# Mutating a minibinder against sarcosine oxidase subunit gamma

The target is sarcosine oxidase subunit gamma.

Target sequence: MHNLQTITALGGATPRVDVFNHITITENDGVALACVAVRLGREAACRKVLKKLLGAVPETGRAVLHDPEAGFCMGPDQWMLGAPRVSHELIADQLKTLFGDNASVTEQSGAWVCFDITGAAMRNMCERLCAVPIRQMVAGDVRRTVIHQLGCFVIRRTADDHVRIFGPRASAATLHHALMTAAASTA

Starting binder sequence: SISDAEVRAYEALAAYLLEQGRQDEAVATINEAVRRGAALSRFDRVVQRHYKKRGRHKRFVEDN

All structures and outcomes here are computed predictions, with no experimental check.

## Candidate 1: p.Asn31Leu and p.Val61Tyr

What do p.Asn31Leu and p.Val61Tyr do to predicted binding, compared with the baseline (the best design so far, here the starting binder)?

Prediction: They weaken it sharply, and both are discarded. Binder Asn31, in helix 2, packs against target Met1 and His2 and hydrogen-bonds to the His2 backbone. Loop residue Val61 pairs backbones with target Asn3 and touches Gln5. The candidate has no reliable pose, and this comparison cannot separate the mutations.

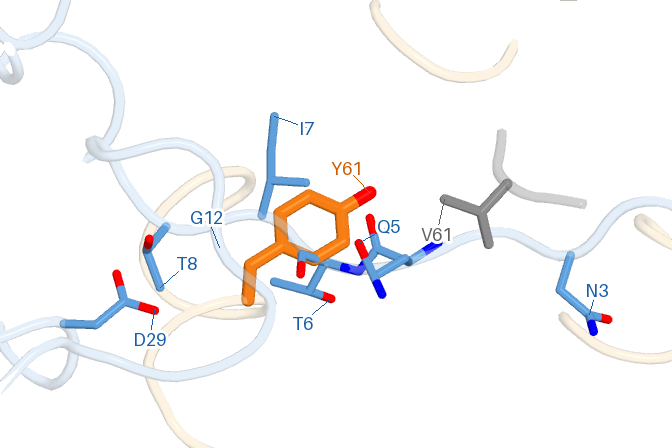
p.Val61Tyr overlaid on the earlier pose, with the old side chain gray, the new one orange and target residues, including Asn3 and Gln5, blue. Throughout, dashed lines are the polar contacts of just the one model drawn; some don't hold up in repeat predictions, and the text doesn't count them.

## Candidate 2: p.His57Lys and p.Val61Ile

Would adopting p.His57Lys and p.Val61Ile improve predicted binding?

Prediction: No, a large setback, so the baseline stays. Binder loop residue His57 pairs backbones with target Ile7, touches Gly110 and hydrogen-bonds to Arg169. No dependable pose emerges after the change. Lysine may be repelled by Arg169, but the larger isoleucine at 61 could also contribute.

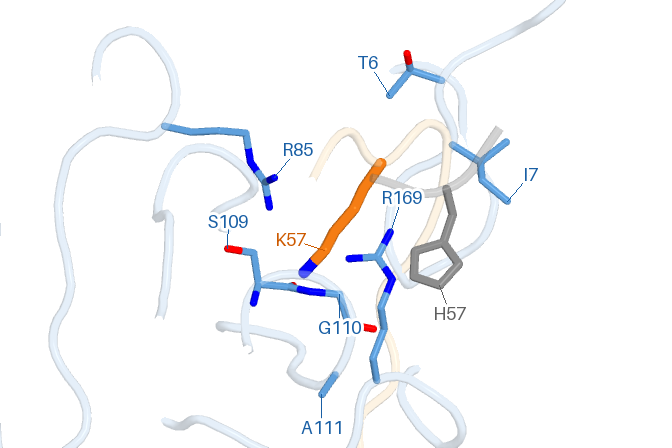
p.His57Lys overlaid on the earlier pose near target Ile7, Gly110 and Arg169.

## Candidate 3: p.Lys53Tyr

In which direction, if any, does p.Lys53Tyr move predicted binding?

Prediction: Downward, and it is dropped. Binder Lys53, in helix 3, only grazes target Glu89, Leu90 and Glu107, and the tyrosine candidate cannot be placed confidently. Such faint contacts explain little, though positive charge may suit these acidic surroundings.

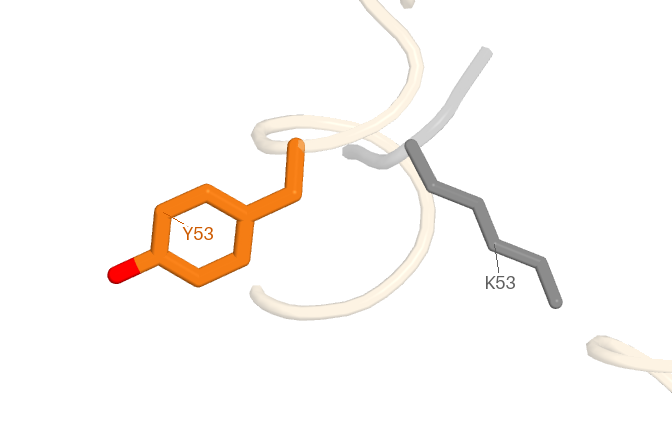
p.Lys53Tyr, with no target residue close enough to be drawn.

## Candidate 4: p.Asn31Leu

How does p.Asn31Leu alone stack up against the baseline on predicted binding?

Prediction: Far behind, so Asn31 stays. The pose is again uncertain. Leucine's side chain cannot hydrogen-bond to target His2, suggesting that this position needs a polar group. This mutation could by itself account for candidate 1, leaving the effect of p.Val61Tyr unknown.

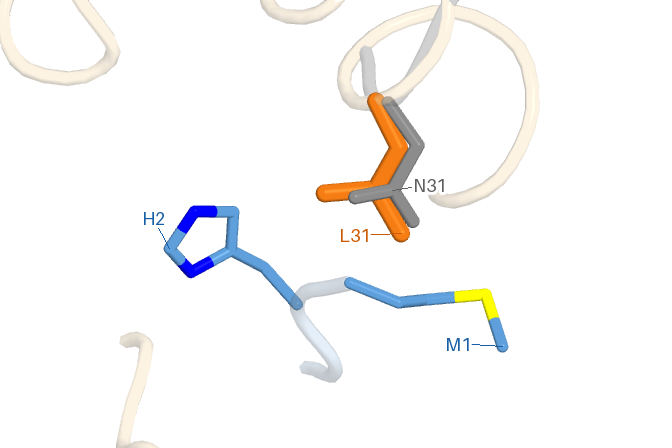
p.Asn31Leu overlaid on the earlier pose beside target Met1 and His2.

## Candidate 5: p.His57Asp

What does p.His57Asp do to predicted binding?

Prediction: It strengthens binding and enters the baseline. Binder Asp57 keeps the backbone pairing and packing with target Ile7, gives up Gly110, and replaces the hydrogen bond to Arg169 with a salt bridge. Binder Gly55 also gains a backbone hydrogen bond to Arg169. Complementary charge is the likely benefit.

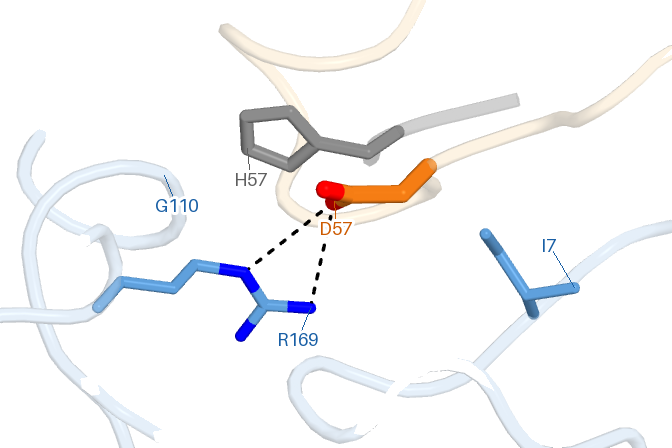
p.His57Asp with target Ile7, Gly110 and Arg169.

## Candidate 6: p.Lys58Tyr

Would swapping the baseline for p.Lys58Tyr improve predicted binding?

Prediction: Yes, an improvement, and it is kept. On the binder's strand, Lys58 touches target Leu4 and hydrogen-bonds to Thr6, whereas Tyr58 contacts only Leu4. Binder Lys53 now meets target Leu90 and binder Arg56 meets target Thr6, while the Gly55 hydrogen bond disappears. An aromatic ring may cover hydrophobic Leu4 better, and tyrosine generally suits strands.

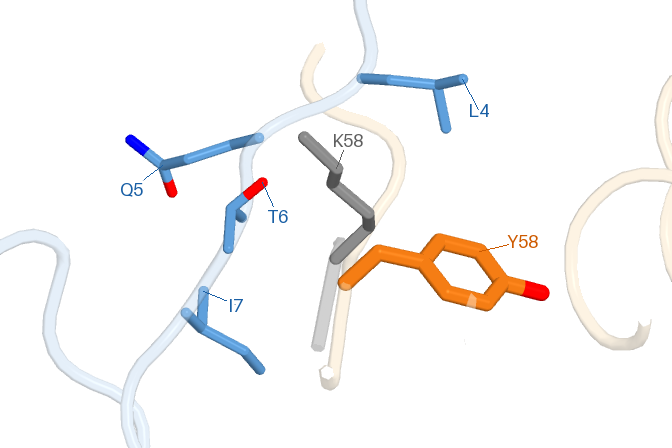
p.Lys58Tyr beside target Leu4, Gln5 and Thr6.

## Candidate 7: p.Asp57Asn and p.Phe60Leu

Which way, if any, does predicted binding shift with p.Asp57Asn and p.Phe60Leu?

Prediction: Steeply downward, and neither is retained. Binder Asn57 still pairs with target Ile7, but the Arg169 salt bridge becomes a hydrogen bond. On the strand, Leu60 keeps phenylalanine's contact with target Leu4 and adds His2, while binder Val61 loses target Gln5. The missing charge is a plausible cause, although the smaller side chain at 60 may matter too.

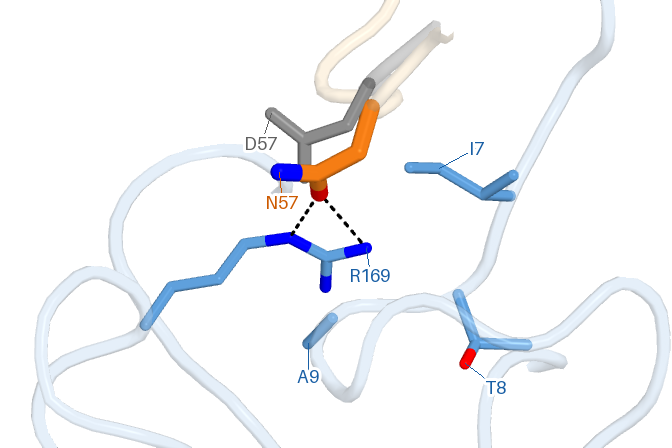
p.Asp57Asn with target Ile7 and Arg169.

## Candidate 8: p.Asp63Met

How does p.Asp63Met compare with the baseline on predicted binding?

Prediction: Roughly level, so Asp63 remains. Either residue in this binder loop forms a backbone hydrogen bond with target Met1. Methionine adds packing against Met1, His2 and Asn3, but contacts between flexible chain ends may be worth little.

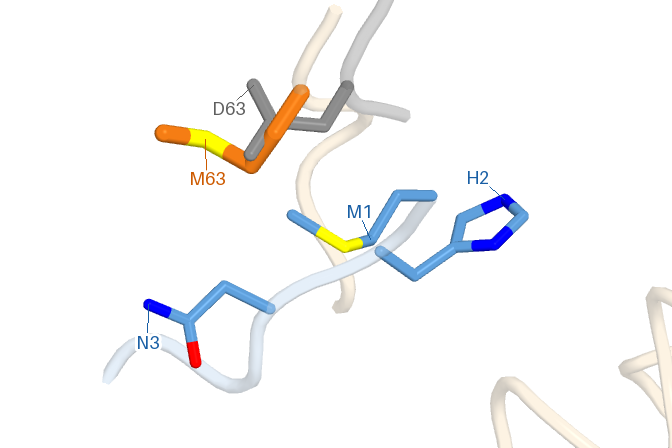
p.Asp63Met beside target Met1, His2 and Asn3.

## Candidate 9: p.Arg56Phe

What effect does p.Arg56Phe have on predicted binding?

Prediction: It weakens binding greatly and is discarded. Binder loop residue Arg56 rests against target Thr6 and Arg85 and forms a salt bridge with Glu89. Phenylalanine yields no trustworthy pose. The salt bridge, which a neutral ring cannot make, probably outweighs any repulsion from Arg85.

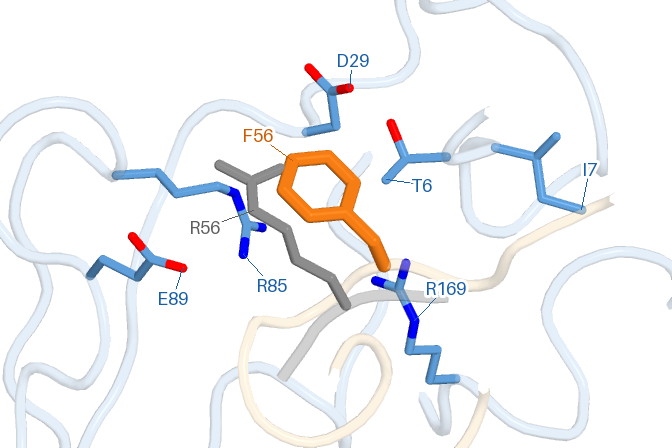
p.Arg56Phe among target Thr6, Asp29, Arg85 and Glu89.

## Candidate 10: p.Gln23Phe and p.Val34Phe

Would replacing the baseline with the p.Gln23Phe and p.Val34Phe candidate improve predicted binding?

Prediction: Yes, and both carry forward. In binder helix 2, Gln23 only brushes target Leu4 and Val34 has no consistent contact. Phe23 now packs against Leu4 and Phe34 against target His2. Binder Tyr51 also gains contact with Leu4, while binder Val27 loses it. The larger rings plausibly cover more of the target's N-terminus, but neither can be credited separately.

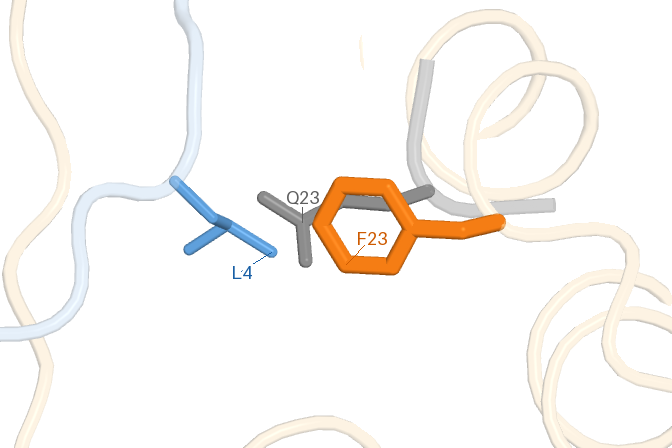
p.Gln23Phe beside target Leu4.

## Candidate 11: p.Arg56Trp

Does p.Arg56Trp send predicted binding up, down or neither?

Prediction: Far down, so Arg56 stays. In this baseline, binder Arg56 forms salt bridges with target Asp29 as well as Glu89. Tryptophan, like phenylalanine, leaves the pose unresolved, suggesting that aromatic bulk cannot replace a flexible, positively charged side chain here.

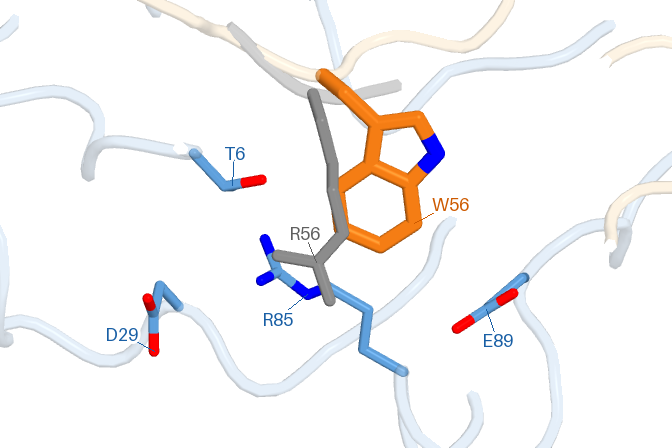
p.Arg56Trp among target Thr6, Asp29, Arg85 and Glu89.

## Candidate 12: p.Lys53Arg

Where does p.Lys53Arg stand against the baseline on predicted binding?

Prediction: About level, and Lys53 is retained. Binder Arg53 turns lysine's glancing contacts into packing against target Leu90 and a salt bridge with Asp93, without evident benefit. Given the tyrosine result, keeping a positive charge may matter more than which residue supplies it.

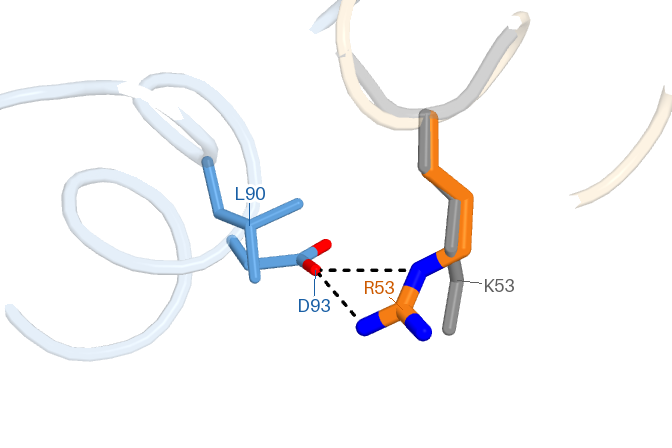
p.Lys53Arg with target Leu90 and Asp93.

## Candidate 13: p.Val27Ala and p.Asn31Asp

What do p.Val27Ala and p.Asn31Asp do to predicted binding?

Prediction: They strengthen it, and both join the baseline. In binder helix 2, Ala27 packs against target His2, which valine only skims. Asp31 gives up asparagine's contact with target Met1 and hydrogen-bonds to His2 and the Asn3 backbone.

Neighboring contacts rearrange: binder Phe34 and Leu40 move from target His2 to Asn3, and binder Ile30 takes over from Phe23 against target Leu4. Alanine may make room while aspartate, unlike leucine, preserves polar bonding, but their contributions cannot be separated.

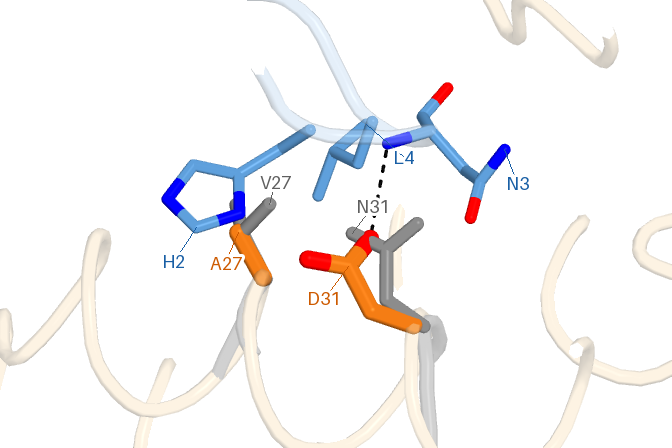
p.Asn31Asp and p.Val27Ala near target His2, Asn3 and Leu4, with the old binder overlaid on the new pose.

## Candidate 14: p.Phe34Trp and p.Phe60Tyr

Would switching to p.Phe34Trp and p.Phe60Tyr improve predicted binding?

Prediction: No, a major setback, and both phenylalanines stay. Binder Trp34 keeps the contact with target Asn3, and Tyr60 keeps Leu4 while adding Asn3. Binder Ile30 loses Leu4. Crowding is possible, but these modest changes neither explain so large a drop nor identify the mutation responsible.

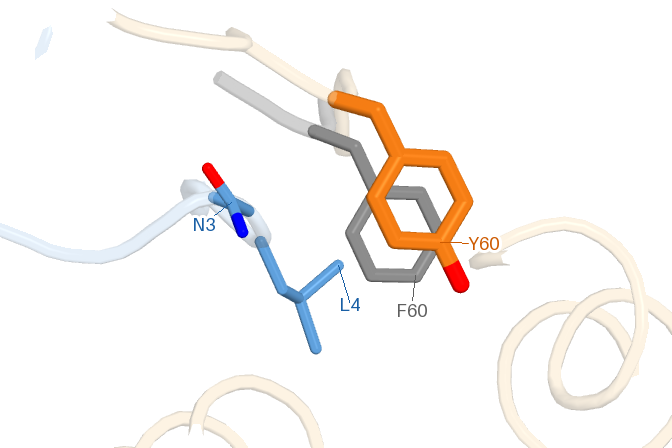
p.Phe60Tyr beside target Asn3 and Leu4.

## Candidate 15: p.Asn64Gln

In which direction, if any, does p.Asn64Gln move predicted binding?

Prediction: Neither way, so the baseline stands. The binder's terminal Asn64 packs against target Met1, whereas glutamine only grazes Asn3. As at position 63, side-chain contacts here seem to count for little.

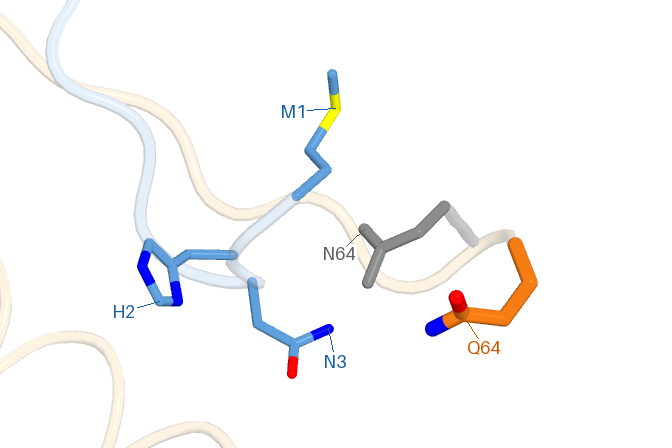
p.Asn64Gln near target Met1, His2 and Asn3.

## What the target wants from a binder

The best design is candidate 13, carrying p.Gln23Phe, p.Val27Ala, p.Asn31Asp, p.Val34Phe, p.His57Asp and p.Lys58Tyr. Its interface is confidently modelled, and its predicted binding is far better than that of the starting binder.

Final binder sequence: SISDAEVRAYEALAAYLLEQGRFDEAAATIDEAFRRGAALSRFDRVVQRHYKKRGRDYRFVEDN

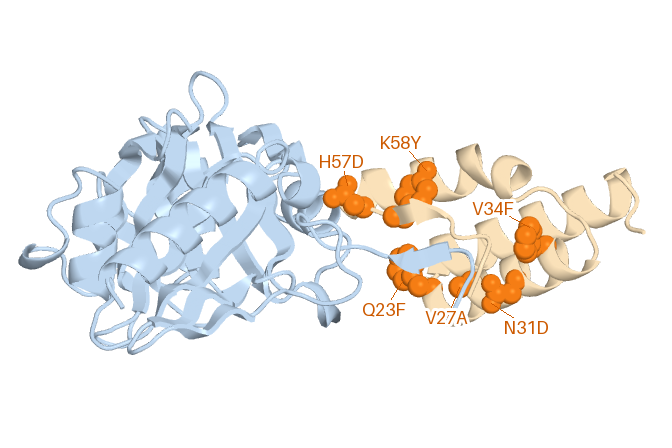
The final complex, with the target pale blue, the binder pale orange and side chains that differ from the start as orange spheres.

The predictions favor a binder that pairs with the target's N-terminal segment like a neighboring strand: binder Asp57, Arg59 and Val61 form backbone hydrogen bonds with target Ile7, Gln5 and Asn3, respectively. They also favor hydrophobic and aromatic cover for target Leu4, supplied by binder Ile30, Val47, Tyr51, Tyr58 and Phe60. Around target His2 and Asn3, the preferred combination is a small residue at binder position 27, a hydrogen-bonding one at 31 and phenylalanine at 34, though these final choices are only tested in pairs.

Among charged contacts, the predictions favor an acid at binder position 57 facing target Arg169, arginine at 56 facing target Glu89, and lysine or arginine at 53. The substitutions tried at 63 and 64 make little difference.

The changes to avoid, by these predictions, are leucine at 31 and aromatic residues in place of the charges at 53 and 56. Lysine or asparagine at 57, tryptophan at 34 and replacements for Phe60 or Val61 call for caution, although each appears only alongside another mutation.